# Refining a nanobody against a GatB/YqeY domain-containing protein

The target is a GatB/YqeY domain-containing protein from Actinomycetota.

Target sequence: MGIREELAAELKDALRAGDRARKDVIRQIETEVSTTRSEPGFSGEVDDALYQKVIASYVKKMDKSRQEYLEMGERGAAMAEKLAFEIEYLSRWLPKKLGEDETRALVRETIAELGVAGDPKAAGRVTGTLMKSRGGDLDGSLVSRIVAEELGAG

Starting nanobody, numbered sequentially along the chain: EVQLQASGGGFVQPGGSLRLSCAASGYTSRFLTMGWFRQAPGKEREFVSAIRSYGGGETYYADSVKGRFTISRDNSKNTVYLQMNSLRAEDTATYYCAPVFLYNGRVLVVSDRYWGQGTQVTVSS

Structure prediction before any mutation:
């Protein structure tokens, strides 16, 4: 079942359950897809790749907004919590990224394979090697930070 | 209003075990993942473990506790547990539970509204 069909089923269930949070975010994603399809020069299919692109873009914007609401303290807390739900809920339809512990394990393995333990100058080489082999599973900024930590920058 | 209560702390010798509980009350369906954190005196609060409420119940652990601590949940009781084995002096801290979410491979706190008082774990010979 594709993402479009899964979102339609989730919307149906959310309406039955009176779940406003799911309903609102699903409808927002469908609006974003419709907007993208209507843009001049759009020639692609309405497929899982389009849905993932729209969802990834939305999630990125919502995390940025969430951080702004957190800076407002208690006044922004309810909105920050709403956006946190949307981010995690929509992550179901995004490629999974490996977490910090798993990323650290891969970084350590790559450092050992390249024989560069304790050499901060190798950071680019370690990062490049890992991102070429596993980049689809990894967050590049997390990899860069962990590589620096593991090569002894602390 | 959601309220989280951490409990089960105590005094234990190195190598010992404790089981912490985090009981949730109120409307919790919006918190898809729950986490444990700890804070030793004079240090920043640090991530310990997390568990999702949906899917396969995915679990996450900080390197410092992996293999020694086990997070679990009982959805019928709205309670998350942290089984702590092979305890060490460096595990001494106040332990807190809080709702978290996952973004780009990171475990992030939903908000600061839910920290509560925590539960003290002291590991000393």
């Amino acid at each position: 079942m594709g993402i479009r069909e899964e979102l339609a089923a989730e919307l149906k269930d959310a309406l039955r359950a009176g779940d406003r949070a799911r309903k609102d975010v699903i409808r927002q994603i469908e609006t974003e897809v419709s907007t993208t399809r209507s843009e001049p020069g759009f020639s692609g299919e309405v497929d899982d790749a389009l849905y993932q692109k729209v969802i990834a873009s939305y999630v990125k914007k919502m995390d940025k907004s969430r951080q702004e609401y957190l800076e407002m303290g208690e006044r922004g807390a309810a909105m920050a919590e709403k956006l946190a739900f949307e981010i995690e809920y929509l992550s179901r339809w995004l490629p999974k990224k490996l977490g910090e512990d798993e990323t650290r394990a891969l970084v350590r393995e790559t450092i050992a394979e390249l024989g560069v333990a304790g050499d901060p100058k190798a950071a680019g080489r370690v990062t490049g090697t890992l991102m070429k082999s596993r980049g689809g599973d990894l967050d590049g900024s997390l990899v860069s930070r962990i590589v620096a930590e593991e090569l002894g920058a602390g | 209003e959601v309220q989280l209560q951490a409990s089960g702390g105590g005094f234990v010798q190195p190598g010992g075990s404790l089981r912490l509980s985090c009981a949730a009350s109120g409307y919790t369906s919006r918190f898809l993942t729950m986490g444990w954190f700890r804070q030793a005196p004079g240090k920043e609060r640090e991530f310990v473990s997390a568990i999702r409420s949906y899917g396969g119940g995915e679990t996450y652990y900080a390197d410092s506790v992996k293999g020694r601590f086990t997070i679990s949940r009982d959805n019928s009781k709205n309670t998350v547990y942290l089984q702590m084995n092979s305890l060490r002096a460096e595990d001494t801290a106040t332990y807190y539970c809080a709702p978290v979410f996952l973004y780009n491979g990171r475990v992030l706190v939903v908000s600061d509204r839910y920290w509560g008082q925590g539960t003290q774990v002291t590991v000393s010979s």

All structures and binding changes here come from computed predictions of each variant's interface, not from measurements.

## Round 1

Problem: In the binder's CDR3, R113 forms salt bridges with target E74 and E81 and rests against A77. How does R113Y compare with the starting design, the initial reference?

Solution: It is predicted to diminish binding greatly and is dropped. The variant has no reliable placement on the target. Lost charge pairing may contribute, or the bulky ring may fit poorly.

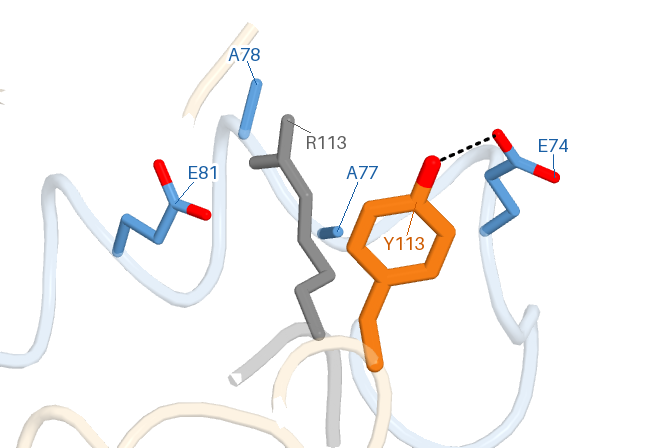
R113Y beside target E74, A77, A78 and E81, with the old side chain gray, the new one orange and target residues blue. These views use one predicted model apiece and draw its polar contacts as dashes; the description keeps to bonds found in a majority of the models.

## Round 2

Problem: R113D reverses the charge of the binder residue that pairs with target E74 and E81. What follows?

Solution: The variant is a far poorer predicted binder, so R113 stays. No dependable complex emerges, plausibly because aspartate repels the two glutamates.

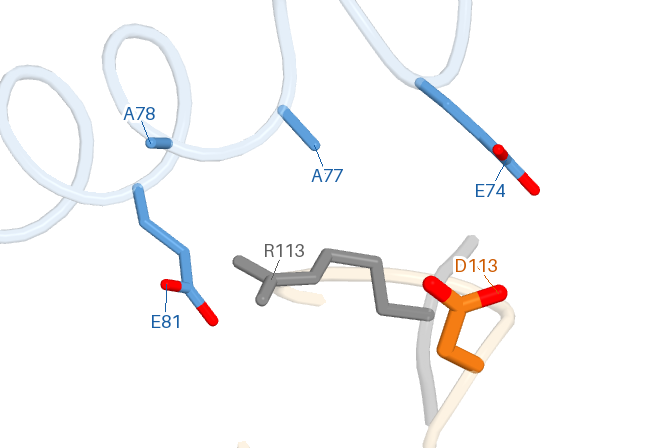
R113D near target E74, A77, A78 and E81.

## Round 3

Problem: Binder G55, in CDR2, makes no consistent target contact. What does G55R do?

Solution: It is predicted to boost binding and joins the reference. R55 lies against target R92 and hydrogen-bonds to the backbone of S91, R92 and L94. Other gains include hydrogen bonds from binder R52 to target S91 and binder N104 to target D139. Arginine probably reaches carbonyls exposed at a helix end.

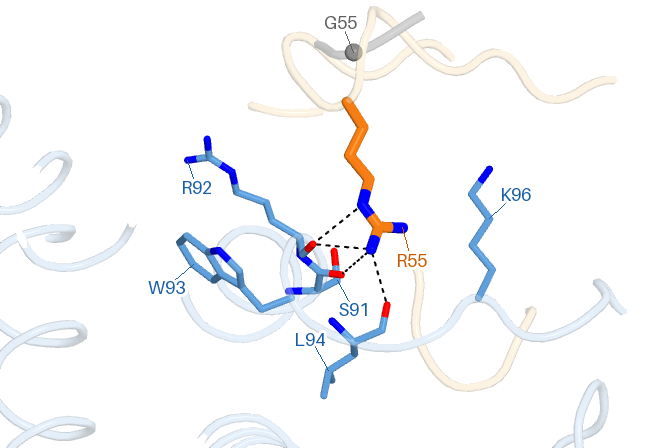
G55R with target S91, R92, W93, L94 and K96.

## Round 4

Problem: V100A shortens a binder CDR3 residue that has no regular partner on the target. How does it fare?

Solution: The result is a poorer predicted binder and is set aside. A100 grazes target E88, while the backbone of binder L102 loses its hydrogen bond to that glutamate. Valine may support the loop's shape.

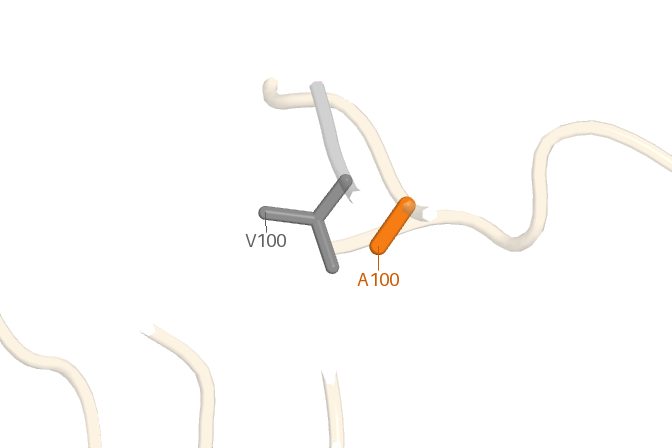
V100A, with no target residue close enough to draw.

## Round 5

Problem: Binder R30, in CDR1, brushes target A21 and F85. In CDR3, Y103 rests on target V59, D63 and I87, and G105 shares a backbone hydrogen bond with target E100. What comes of combining R30N, Y103H and G105V?

Solution: The set is predicted to diminish binding and is discarded. N30 meets target F85, H103 hydrogen-bonds to target D63 but leaves V59 and I87, and V105 trades the backbone bond for contact with target K97. Reduced hydrophobic coverage or the missing backbone bond could be responsible, but no mutation is isolated.

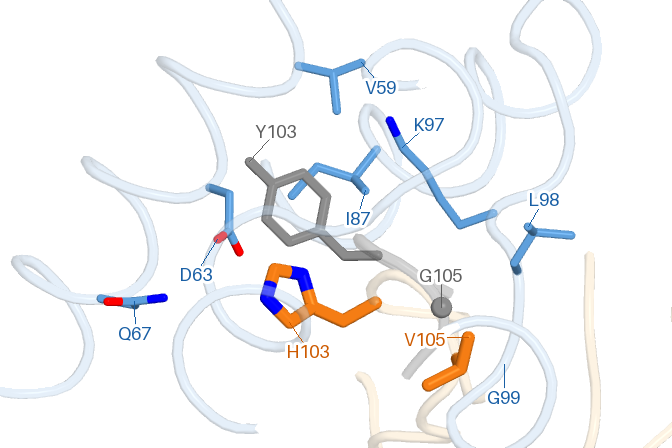
Y103H and G105V among target residues including V59, D63, I87 and K97.

## Round 6

Problem: Binder F101, in CDR3, sits against target R66, A84, I87 and E88. What is the effect of F101S?

Solution: It is predicted to diminish binding sharply, and F101 is retained. Serine hydrogen-bonds to the backbone of target A84, and binder R106 leaves target L142 for a salt bridge with target D63. These polar gains apparently cannot replace a large ring covering the helical surface.

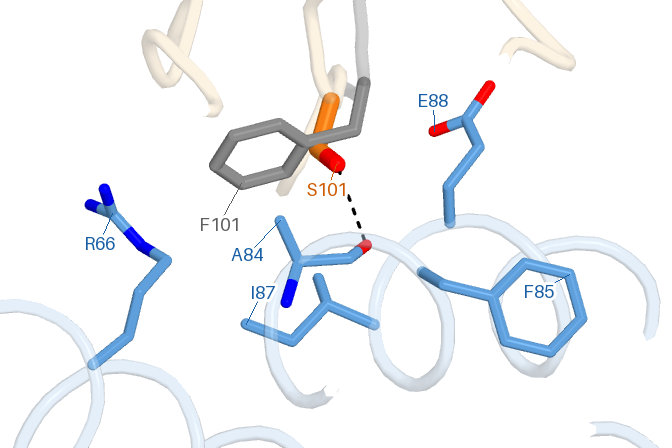
F101S with target R66, A84, F85, I87 and E88.

## Round 7

Problem: Binder T33 (CDR1) and Y54 (CDR2) hydrogen-bond to target E88, with Y54 also engaging target S91 and R92. Binder R113 pairs with target E81. How do T33N, Y54Q and R113A fare together?

Solution: They yield a much poorer predicted binder and are not kept. With no trustworthy bound arrangement, the cause is unclear, though disturbing partners of both glutamates at once may be costly.

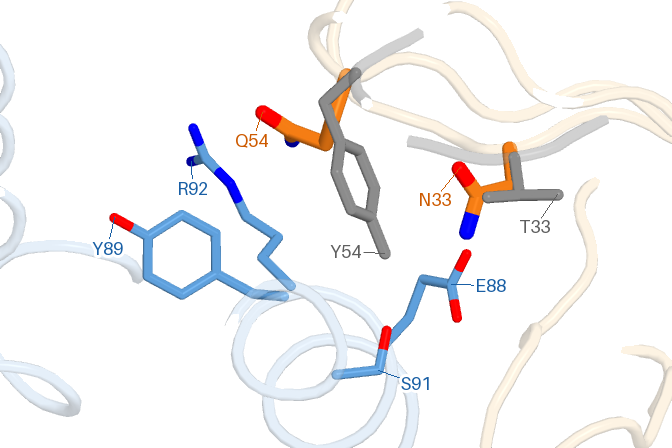
Y54Q and T33N, overlaid on the earlier design's pose, near target E88, Y89, S91 and R92.

## Round 8

Problem: Binder Y114, in CDR3, leans on target E81 and hydrogen-bonds to it. What happens with Y114R?

Solution: It is predicted to diminish binding, so tyrosine stays. R114 forms a salt bridge with target E81 but loses the close packing, suggesting that the ring is worth more here than a complementary charge.

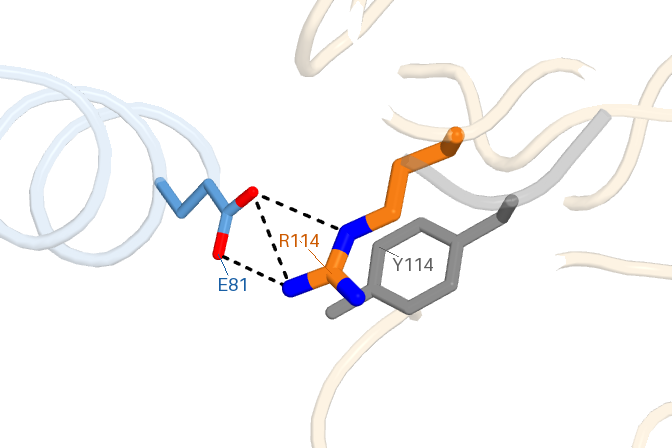
Y114R beside target E81.

## Round 9

Problem: Binder T33 hydrogen-bonds to target E88. In CDR3, R106 touches target L142 near the like-charged R145, and R113 pairs with target E81. What do T33I, R106Y and R113S do jointly?

Solution: The variant is a far poorer predicted binder, and the reference stands. Its placement is too uncertain to assign contacts. Any relief of repulsion at position 106 is presumably outweighed, perhaps by losing the threonine hydroxyl or altering position 113.

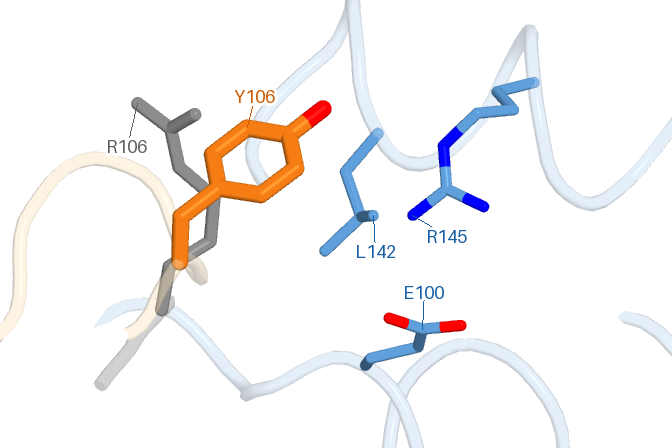
R106Y with target E100, L142 and R145.

## Round 10

Problem: Binder R52, in CDR2, makes a salt bridge with target E88 and a hydrogen bond with S91. How does R52N compare?

Solution: Predicted binding is about the same, and the reference keeps R52. N52 hydrogen-bonds to target E88, so a compact, neutral donor seems able to stand in for the charge.

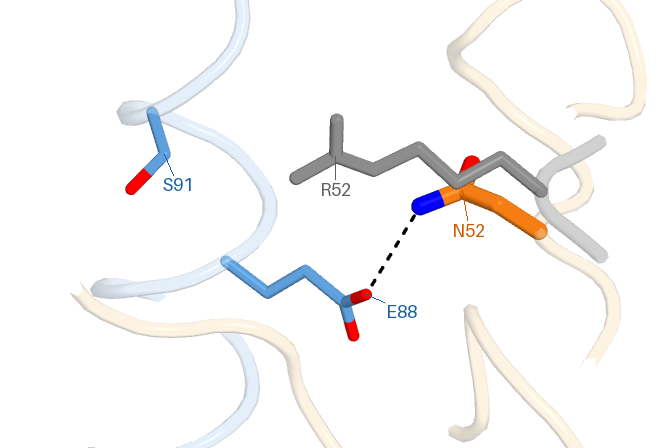
R52N near target E88 and S91.

## Round 11

Problem: Binder N104, in CDR3, contacts target D139 and hydrogen-bonds to it. What does N104G bring?

Solution: It gives a better predicted binder, which becomes the reference. G104 only skims target D139 and L142, and binder R106 loses its contact with L142. The contacts do not explain the gain; glycine might ease a turn in the loop.

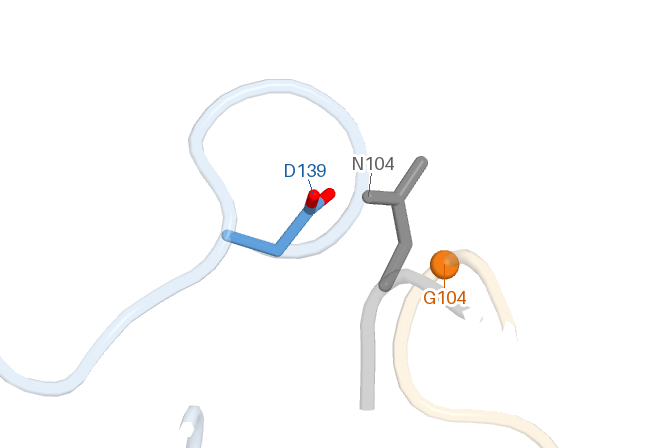
N104G beside target D139.

## Round 12

Problem: Binder V110, in CDR3, nestles against target E81 and A84. What is the effect of V110I?

Solution: Predicted binding is essentially unchanged, and valine remains. I110 touches the same residues, suggesting room for an extra carbon. Elsewhere, binder S29 and R55 gain hydrogen bonds while binder L32 loses contact with target F85.

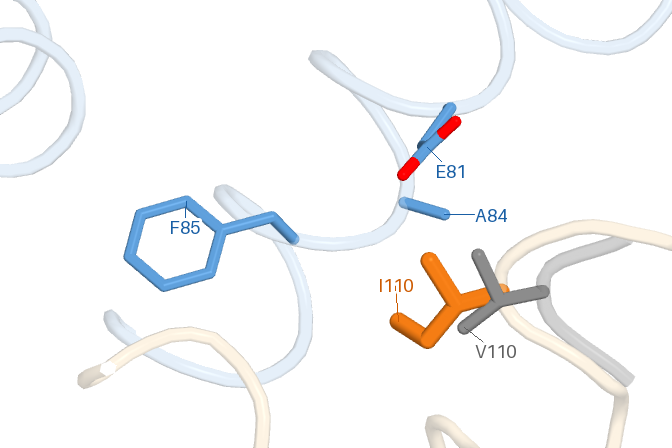
V110I with target E81, A84 and F85.

## Round 13

Problem: Y114F removes the hydroxyl from the binder tyrosine that packs against and hydrogen-bonds to target E81. What results?

Solution: The variant is a comparable predicted binder and is not adopted. F114 keeps the packing without the hydrogen bond. Together with Y114R, this points to the aromatic ring as the useful feature.

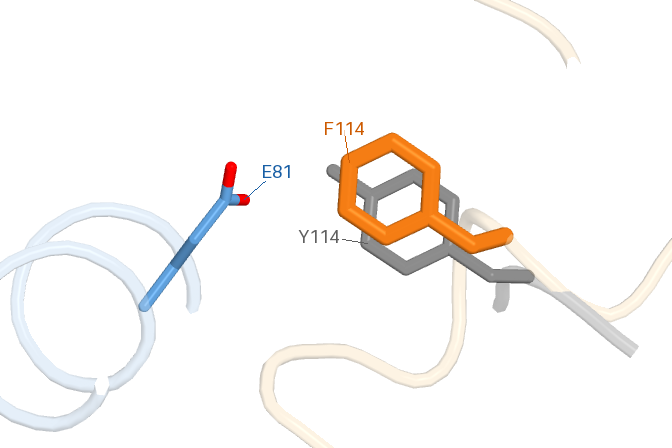
Y114F beside target E81.

## Round 14

Problem: Binder Y27, in CDR1, has no persistent target contact, V110 touches target E81 and A84, and R113 pairs with target E81. How do Y27V, V110L and R113P fare together?

Solution: They are predicted to diminish binding severely and are dropped. No credible docking emerges. Proline could distort the CDR3 backbone, but the other mutations may also contribute.

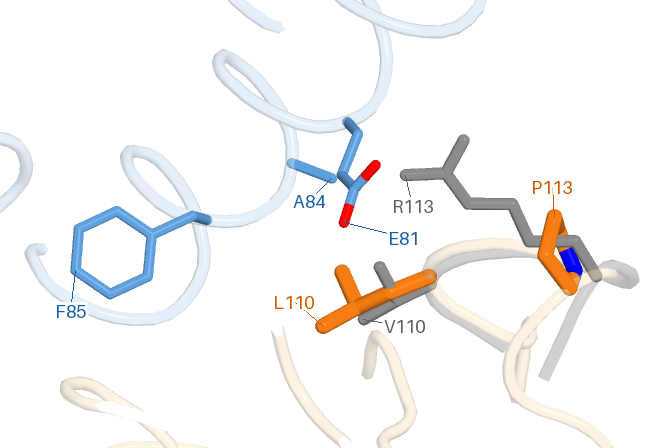
V110L and R113P near target E81, A84 and F85.

## Round 15

Problem: Binder Y54 hydrogen-bonds to target E88 and S91, binder R55 bonds to the backbone of target R92 and L94, and both rest on R92. Binder R113 pairs with target E81. What do Y54F, R55N and R113L do together?

Solution: They are predicted to boost binding, and all enter the reference. F54 lies against target E88 and R92, N55 grazes R92, and L113 lightly touches target E74 and A77. The lost polar bonds, including the salt bridge, are evidently dispensable in this combination. The contacts do not account for the improvement, and no single mutation can be credited.

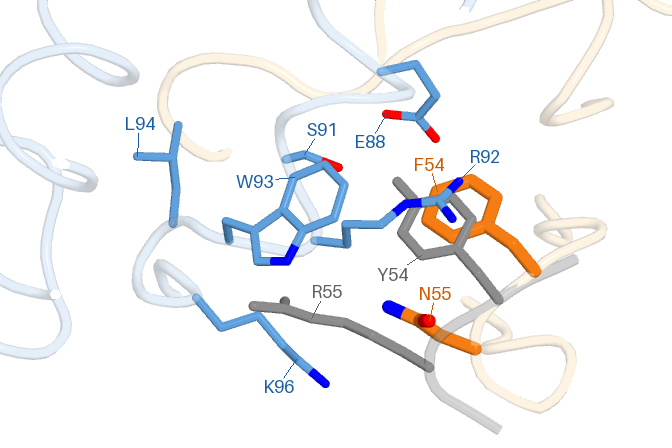
Y54F and R55N among target residues including E88, S91, R92 and L94.

## Round 16

Problem: Binder R52 still forms a salt bridge with target E88 and a hydrogen bond with S91. What does R52H do?

Solution: It produces a far poorer predicted binder and is rejected. H52 touches and hydrogen-bonds to target E88, but binder T33 loses its packing there, and binder F54 comes away from target E88 and R92. Since asparagine is tolerated, albeit in an earlier reference, the ring's disturbance of its neighbors seems a likelier cause than lost charge alone.

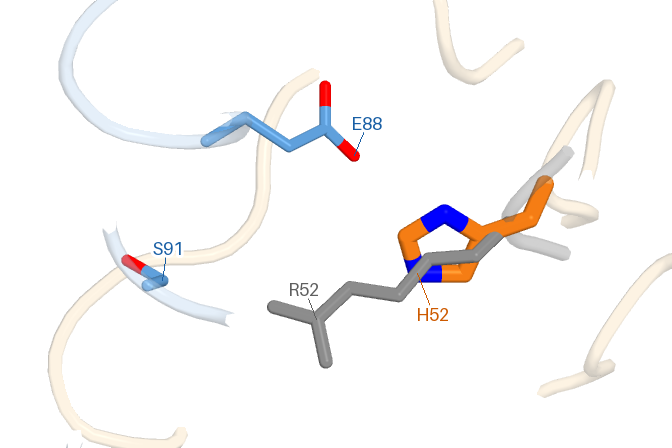
R52H near target E88 and S91.

## The resulting design

The overall best is the round 15 design, a far better predicted binder than the start, from which it differs by Y54F, G55N, N104G and R113L.

Final sequence: EVQLQASGGGFVQPGGSLRLSCAASGYTSRFLTMGWFRQAPGKEREFVSAIRSFNGGETYYADSVKGRFTISRDNSKNTVYLQMNSLRAEDTATYYCAPVFLYGGRVLVVSDLYWGQGTQVTVSS

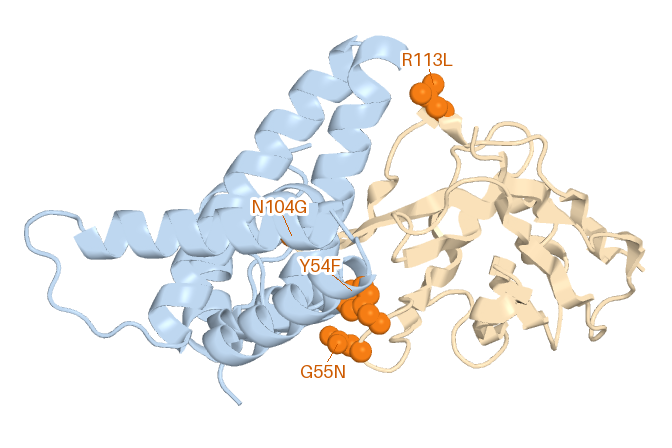
The final complex, with the target pale blue, the binder pale orange and side chains that differ from the start as orange spheres.

## What this target wants

The predictions favor a binder that surrounds target E88 with hydrogen-bond donors and covers the nearby helical surface with hydrophobic side chains. Binder T33, R52 and the L102 backbone supply the donors, with asparagine tolerated at 52. Binder L32, F54, F101 and Y103 supply the cover, and the evidence for a large side chain is clearest at 101. Near target E81, the predictions favor an aromatic ring at binder position 114 and accept valine or isoleucine at 110. Within CDR3, they prefer valine at 100 and glycine at 104.

Binder position 113 appears selective without strictly needing a charge: arginine serves, as does leucine alongside F54 and N55, while tyrosine and aspartate fare badly. Alanine, serine and proline there appear only in unfavorable combinations. At binder position 55, arginine is favored over glycine, though the best design carries asparagine.

The predictions argue against shrinking binder F101 or V100, placing histidine at 52, or exchanging the ring at 114 for arginine. A new hydrogen bond or salt bridge does not reliably repay lost packing on this target.